Designing a nanobody against a FabZ family dehydratase

The target is a 3-hydroxyacyl-ACP dehydratase FabZ family protein from Lachnospira multipara, possibly a single domain of it: MKKNEDGFLYLNKEDIYEYLKNRPPLLMINEAYVKPGEIATSKRVLKEDEWFFKCHFPGNPMMPGVLQQEALFNTAALAIKTIDGNKDKTTNISAISKVKYRRHILPNEEIYIKTYVEKFRRGLGFMKGEIYVATELCMDAEFILVVLDDVISL

The starting nanobody, numbered sequentially along its chain: QVQLQESGGGLVQAGGSLRLSCAASGTTFKGAVSGWYRQAPGKQREWVAGIFDDPMTSYADFVKGRFTISRDNAKNTVFLQMNSLKPEDTAVYYCNRYEKIGGEYIYPWGKGTQVTVSS

The predicted pose of the binder on its target:
């Protein structure tokens, strides 16, 4: 992993596989920039032949809102699991709130996923996430990421 | 009040280069999702390039490899370096920054800067 001038680590697909147990087809990201404990971002081109466009919906394809949420969760987990000592810990999402879907996300569009840690305390990550196409906000949410290993030991 | 000011346009021969600047007041580019769009006469405005938290950038297919977007946080300015310009790049170029005002997201637009590429 290489660190840039602004302190972001770059993670390729192989690096992501080392940190996340998620795999295709439910792994929604294949690269990320991460400031451990602060922010994680990713981008991805949604190909016309993605499996979810075939069923959501035939003749009118768009990215399912639940897969937009999953993309936020994959990305946010990297912000937490890249903290020293967290690589092998188990993370779950315990709640999601204030979800707003503002624009459909369509085939052949590139999504930019931004997630950031507002507060991380006692194994609970209070997270915000946003998804953009170009400069247009398509979706945003708040959610709680739980590091199970830390909460159980309390 | 948020204002965006584009500059650096002009007339250039095909194959030439221009560097566009977008200065912001009333808001900041640091940590913001921002980018460049263009609009040729009689056409819809189309996205050209975007910049996010460094070094995450993105480009439309028609300019990939020729244009470079960058940001100078100290000057609160976003740049578009345009190389190998073609007559089809002729358009008014606008910068854009996604902005949240009063709990709503808005897209403030600048006045634009004209780029004209002659053959």
């Amino acid at each position: 992993m290489k660190k840039n001038e602004d302190g972001f680590l770059y993670l390729n697909k192989e690096d992501i596989y080392e940190y996340l147990k998620n795999r295709p087809p439910l792994l929604m990201i294949n690269e990320a920039y991460v400031k451990p404990g602060e922010i994680a971002t990713s981008k991805r081109v949604l190909k016309e032949d993605e499996w979810f466009f075939k069923c959501h919906f035939p003749g009118n394809p768009m990215m399912p809102g639940v897969l937009q949420q999953e993309a936020l969760f994959n990305t946010a987990a990297l912000a937490i699991k890249t903290i020293d000592g967290n690589k092998d810990k188990t993370t779950n999402i315990s709640a999601i709130s204030k979800v707003k879907y503002r624009r459909h996300i369509l085939p052949n569009e590139e999504i930019y996923i931004k997630t950031y840690v507002e507060k991380f305390r006692r194994g609970l990550g209070f997270m915000k996430g946003e998804i953009y196409v170009a400069t247009e906000l398509c979706m945003d949410a708040e959610f709680i990421l739980v590091v199970l290993d830390d909460v159980i030991s309390l | 009040q948020v204002q965006l000011q584009e500059s650096g346009g002009g007339l250039v021969q095909a194959g030439g280069s221009l560097r566009l600047s977008c200065a912001a007041s009333g808001t900041t580019f640091k940590g913001a999702v921002s980018g460049w769009y263009r609009q040729a006469p009689g056409k819809q405005r189309e996205w050209v390039a975007g910049i996010f938290d460094d070094p995450m950038t993105s480009y439309a297919d028609f300019v990939k490899g020729r244009f470079t977007i960058s940001r100078d946080n100290a000057k609160n300015t976003v740049f578009l370096q345009m190389n190998s310009l073609k007559p089809e790049d002729t358009a008014v170029y606008y910068c854009n920054r996604y902005e949240k005002i009063g709990g709503e997201y808005i897209y403030p637009w600048g006045k634009g800067t004209q780029v004209t590429v002659s053959s």

All structures and outcomes here come from prediction rather than measurement, so real binding may differ.

1. What does G31H+Y98V do to the starting design? The modelled interaction gets much stronger, and this becomes the current lead. In CDR1, Gly31 only grazed target Lys114, whereas His31 hydrogen-bonds to it through the backbone and rests against both it and Tyr116. In CDR3, Val98 keeps the tyrosine's contact with target Tyr132 and trades Leu137 for Thr135. Filling the space beside glycine plausibly helps, but neither swap is tested alone.

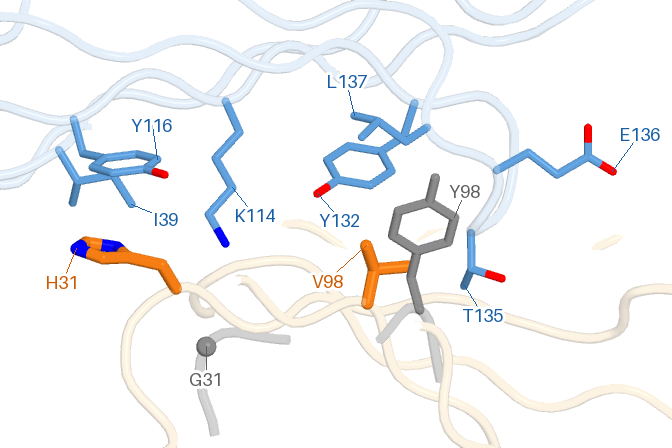
G31H and Y98V near target Lys114, Tyr116 and Tyr132, with old side chains gray, new ones orange and target residues blue. Dashes in these pictures mark polar contacts in a single prediction; the discussion ignores those that don't recur across predictions.

2. How does Y107R in CDR3 fare? The modelled interface is about the same, so the current lead stays. Tyr107 only brushed target Leu137, while arginine reaches Thr135 and hydrogen-bonds to its side chain and backbone. These new bonds bring no evident gain.

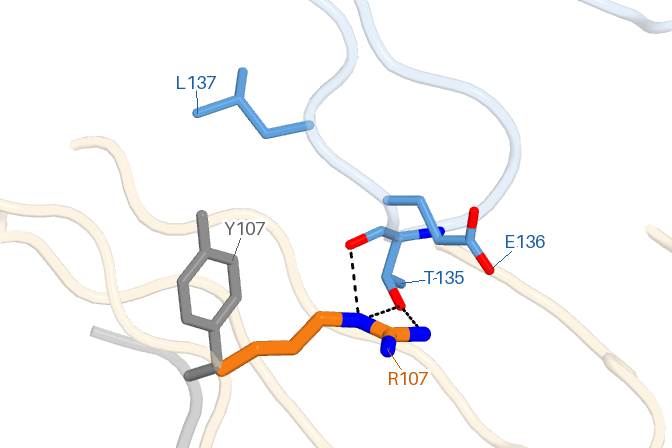
Y107R beside target Thr135, Glu136 and Leu137.

3. What comes of F52I in CDR2? The modelled interface improves, and the swap joins the current lead. Phe52 lay against target Tyr112 and Tyr132. Ile52 keeps Tyr112 and adds contact and a backbone hydrogen bond with Lys114, perhaps because a compact hydrophobic side chain lets the loop settle closer. Binder Asp54 also loses an unfavorable approach to target Asp6, although binder Thr57 and Ser58 give up hydrogen bonds.

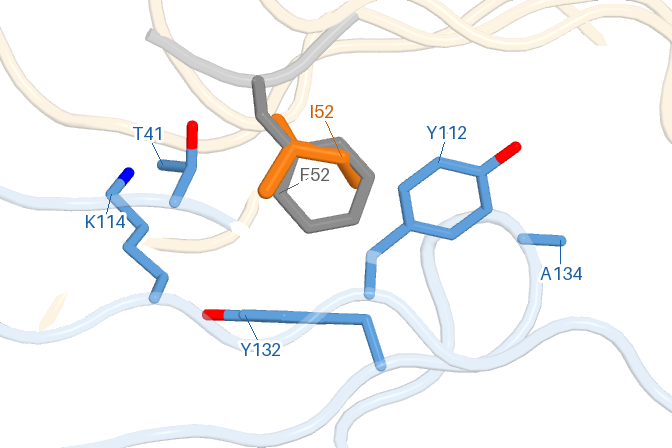
F52I among target Tyr112, Lys114 and Tyr132.

4. What happens with D53S+S58N, both in CDR2? The modelled interaction gets stronger, and both swaps enter the current lead. Asp53 touched target Ile39 and formed a salt bridge with Lys114; the smaller Ser53 hydrogen-bonds to Thr41 instead. Asn58 retains serine's contact with target Tyr112, and its longer reach adds a hydrogen bond to the Ala134 backbone. Either could account for the gain, but the salt bridge is evidently dispensable.

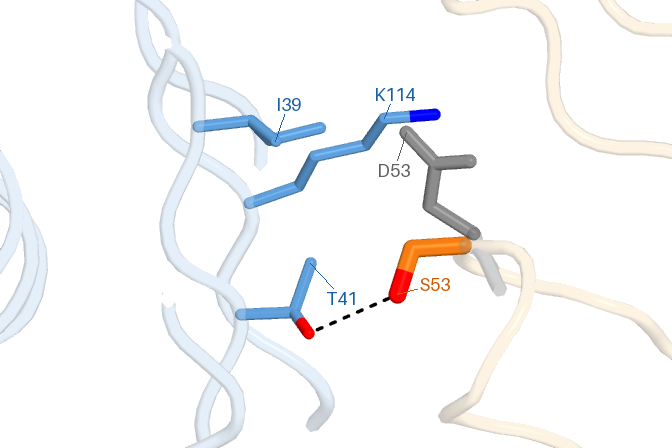
D53S near target Ile39, Thr41 and Lys114.

5. Does I106V in CDR3 matter? The modelled interaction is essentially unchanged, and the swap is dropped. Neither residue makes lasting contact with the target, and a new contact between binder Val98 and target Leu137 makes little difference.

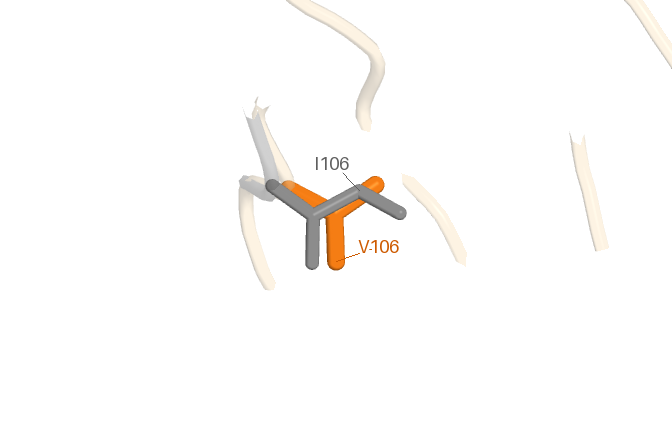
I106V, with no target residue close enough to be drawn.

6. Where does A32E+V98M take the design? The modelled interface deteriorates, so the current lead stands. Glu32 in CDR1 only skims target Lys114, as alanine did, and forms no salt bridge. Met98 touches target Tyr132 just as valine did. The cost may lie elsewhere: binder Phe29 and His31 both leave target Tyr116, and binder Lys30 nears the like-charged target Lys35.

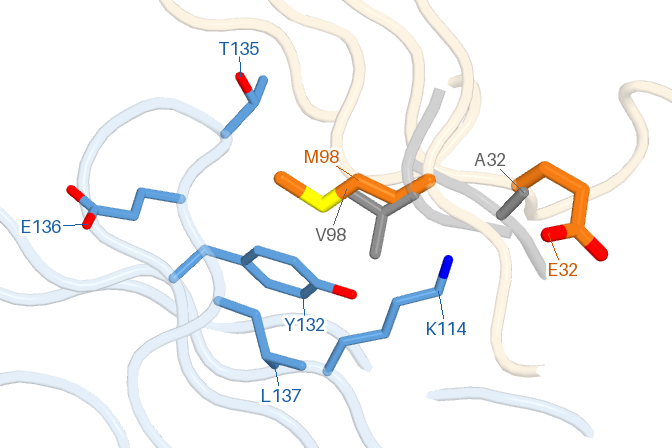
A32E and V98M near target Lys114, Tyr132 and Leu137.

7. What is the effect of F29S in CDR1? The modelled interface holds level, and the current lead keeps phenylalanine. Its ring lay against target Tyr116, which serine does not reach, and binder His31 also loses target Ile39. Either the ring adds little, or a new salt bridge from binder Lys100 to target Glu142 compensates.

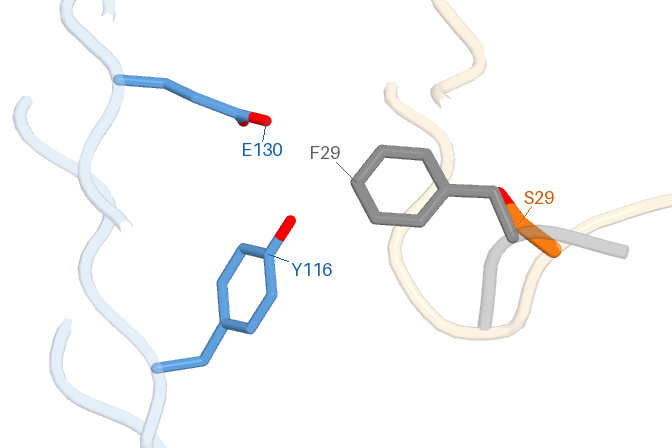
F29S near target Tyr116 and Glu130.

8. How about S34R+G35A in CDR1? There is no real change in the modelled interaction, and neither swap is kept. Arg34 remains as marginal to target Thr135 as serine was. Ala35 brings a methyl group against that threonine, which glycine hardly reached, and binder Trp47 hydrogen-bonds to it, without apparent benefit.

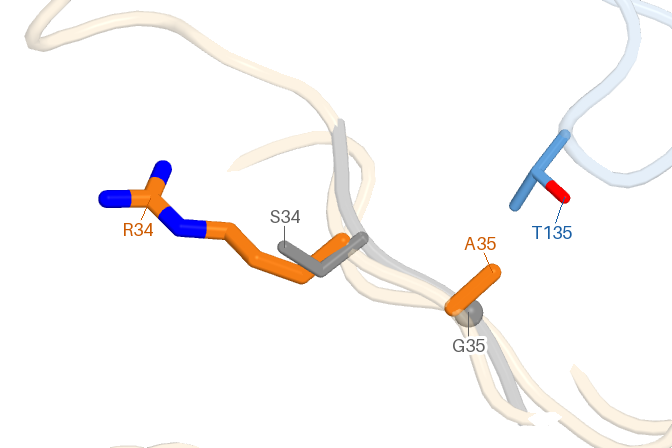
S34R and G35A beside target Thr135.

9. What does Y107T change? The modelled interaction stays much as it was, as does the current lead. Tyrosine made only glancing contact with target Arg102 and Leu137, so little is lost when the shorter threonine makes no stable contact.

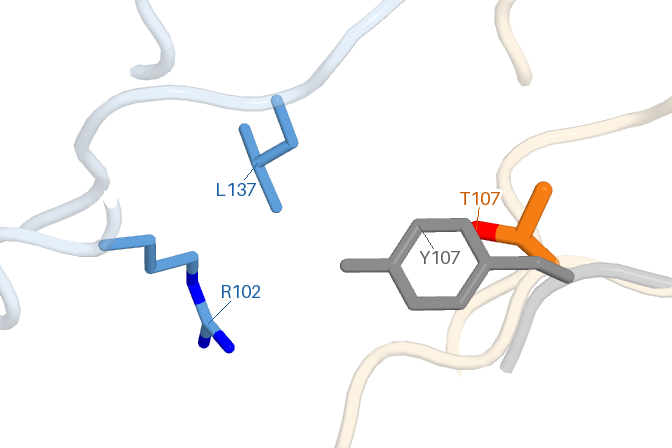
Y107T near target Arg102 and Leu137.

10. And Y107M? The modelled interface again holds steady, and tyrosine is retained. Flexible, hydrophobic methionine finds no lasting partner on the target. With charged, polar and nonpolar replacements all neutral, this position appears peripheral.

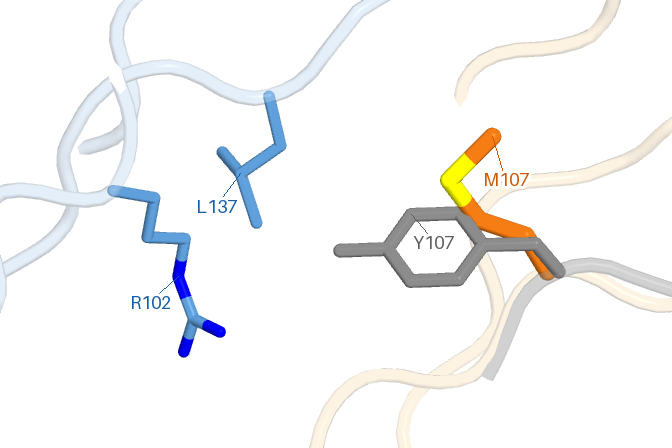
Y107M near target Arg102 and Leu137.

11. What follows from I52R? The modelled interaction gets much weaker, and the swap is discarded. Arginine forms a salt bridge with target Glu110 and still touches Tyr112, but loses isoleucine's contacts with Tyr132 and Lys114, including the backbone hydrogen bond. The nanobody sits differently, with CDR1 losing target Ile39 and Tyr116. A long cation probably suits this spot between tyrosines and a lysine poorly.

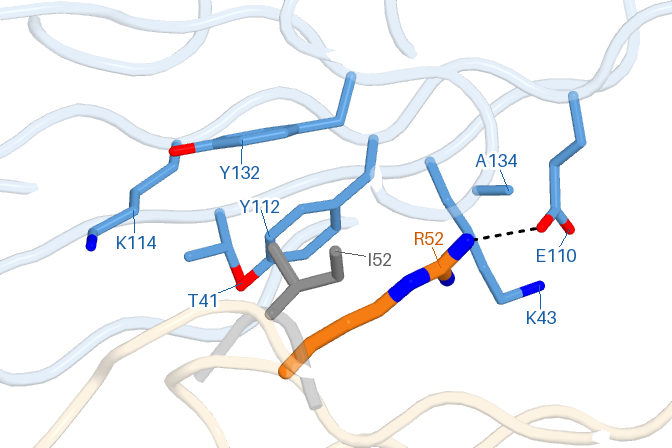
I52R among target Glu110, Tyr112, Lys114 and Tyr132.

12. How does the design respond to H31Y+N58S? The modelled interface deteriorates, leaving the current lead in place. Tyr31 keeps target Ile39 and the backbone bond to Lys114, and gains a hydrogen bond to Glu38, but lets go of Tyr116. Ser58 still touches target Tyr112 but lacks asparagine's bond to Ala134. Binder Ile52 also loses its backbone bond to target Lys114. Either swap could be responsible.

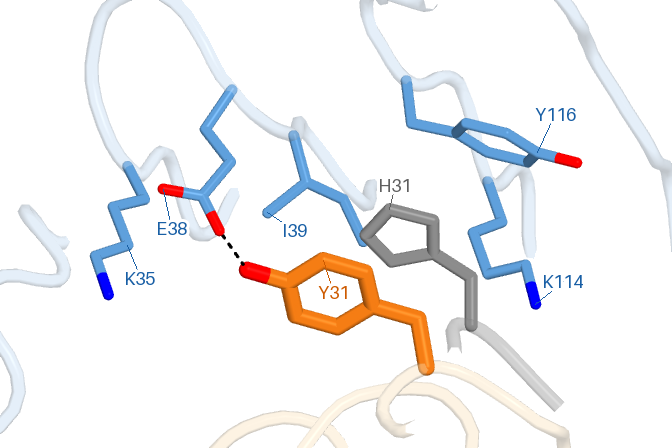
H31Y near target Glu38, Ile39, Lys114 and Tyr116.

13. What results from V33W+N58M? The modelled interaction gets far weaker, and neither swap survives. Trp33 in CDR1 keeps valine's contacts with target Tyr132 and Thr135 and hydrogen-bonds to the Ala134 backbone, while Met58, lacking a side-chain donor, loses that partner. Binder Phe29 and His31 leave target Tyr116, and binder Ile52 loses its bond to target Lys114. The bulky indole may wedge the loops away, though it is not tested alone.

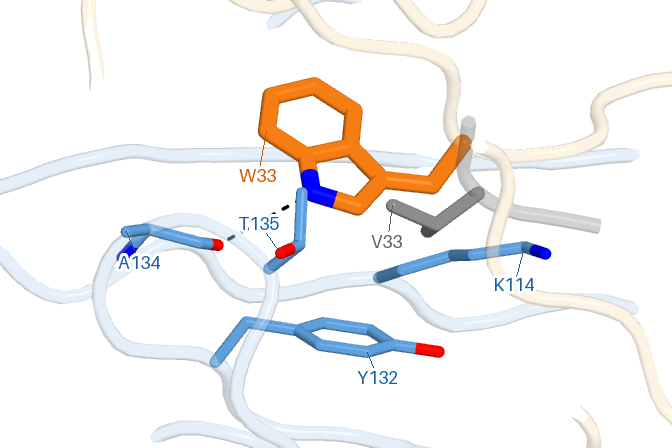
V33W near target Tyr132, Ala134 and Thr135.

14. What does A32W+G35Q bring? The modelled interface deteriorates, and the current lead is unaltered. Both original residues hardly met the target. Trp32 now makes a backbone hydrogen bond to target Lys114, and Gln35 and binder Trp47 hydrogen-bond to target Thr135, while binder Tyr37 loses its own bond there. Crowding is possible, but the contacts do not clearly explain the decline.

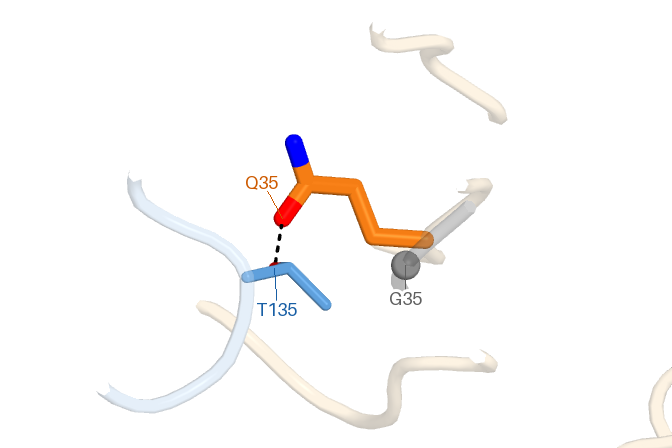
G35Q beside target Thr135.

15. How does V33M+Y107Q turn out? The modelled interaction gets weaker, so both swaps are set aside. Met33 touches target Tyr132 and Thr135 as valine did, and Gln107 exchanges tyrosine's faint contacts for a faint one with Thr135. The contacts offer no clear cause. Since binder position 107 tolerated other swaps, the longer side chain at 33 is the likelier suspect.

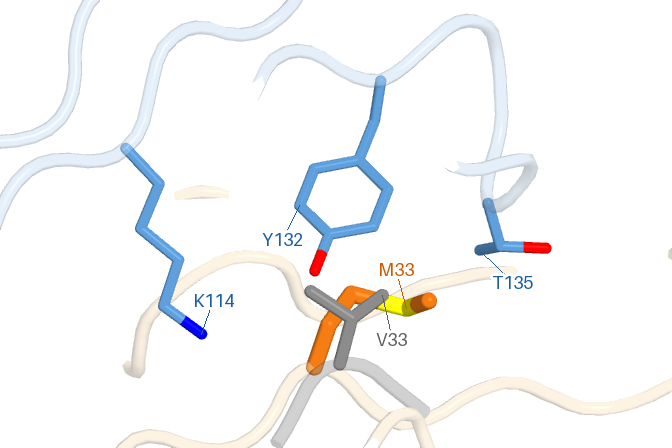
V33M near target Lys114, Tyr132 and Thr135.

16. What happens when CDR2 takes I52V+P55W? The modelled interface deteriorates, and the current lead carries on. The shorter Val52 holds target Tyr112 and Lys114 but no longer reaches Tyr132. Trp55 meets target Phe8 and Tyr33, just as proline did. The lost reach or the loss of proline's rigidity could explain the result.

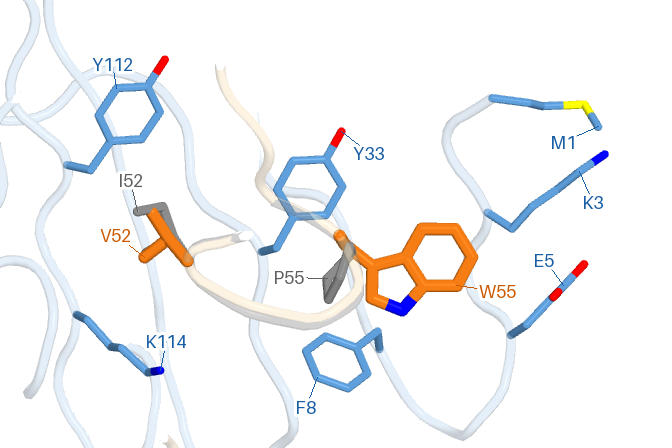
I52V and P55W near target Phe8, Tyr33, Tyr112 and Lys114.

17. What is the outcome of G50S+P55N in CDR2? The modelled interaction gets weaker, and neither swap is adopted. Where glycine scarcely met the target, Ser50 hydrogen-bonds to the Ala134 backbone. Asn55 keeps target Phe8 and Tyr33 and adds a hydrogen bond to Asn4. However, binder Ser53 loses target Thr41 and binder His31 loses target Ile39, suggesting that replacing glycine or proline disturbs how the loops sit.

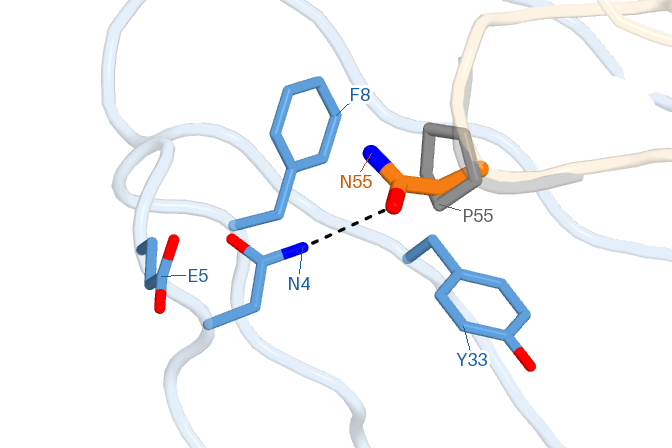
P55N near target Asn4, Phe8 and Tyr33.

The best design overall is that of trial 4, carrying G31H+F52I+D53S+S58N+Y98V. Its interface is confidently predicted, and its modelled interaction is much stronger than at the start.

Its sequence: QVQLQESGGGLVQAGGSLRLSCAASGTTFKHAVSGWYRQAPGKQREWVAGIISDPMTNYADFVKGRFTISRDNAKNTVFLQMNSLKPEDTAVYYCNRVEKIGGEYIYPWGKGTQVTVSS

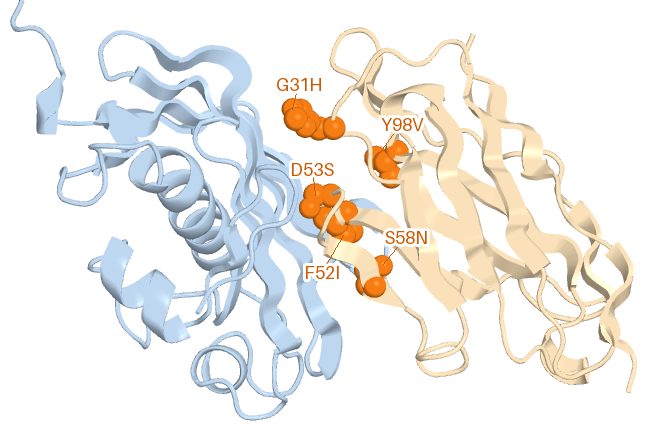
The whole final complex, with the target pale blue, the binder pale orange and side chains that differ from the start as orange spheres.

What does this target want from a binder? The predictions favor compact side chains fitted against its strands, around Tyr112, Lys114 and Tyr132. The clearest case is binder position 52, where hydrophobic isoleucine touches all of these. Binder His31 covers target Ile39 and Tyr116, and joins Ile52 in bonding to target Lys114 through the backbone. Small, neutral polar residues appear to suit binder positions 53 and 58, with serine bonding to target Thr41 and asparagine to the Ala134 backbone. Valines at binder positions 33 and 98 meet target Tyr132, and binder Pro55 lies against target Phe8 and Tyr33. Binder Met56, Tyr105, Tyr37 and Trp47 also contribute contacts, though none was varied.

The predictions argue most directly against arginine at binder position 52. Designs that enlarge binder position 32 or 33, or replace Pro55 or Asn58, also fare worse, though always with a second swap present. The single swaps tried at binder positions 29, 106 and 107 change little. An extra hydrogen bond or salt bridge is no guarantee of a predicted gain, especially when it costs the existing fit of CDR1 and CDR2.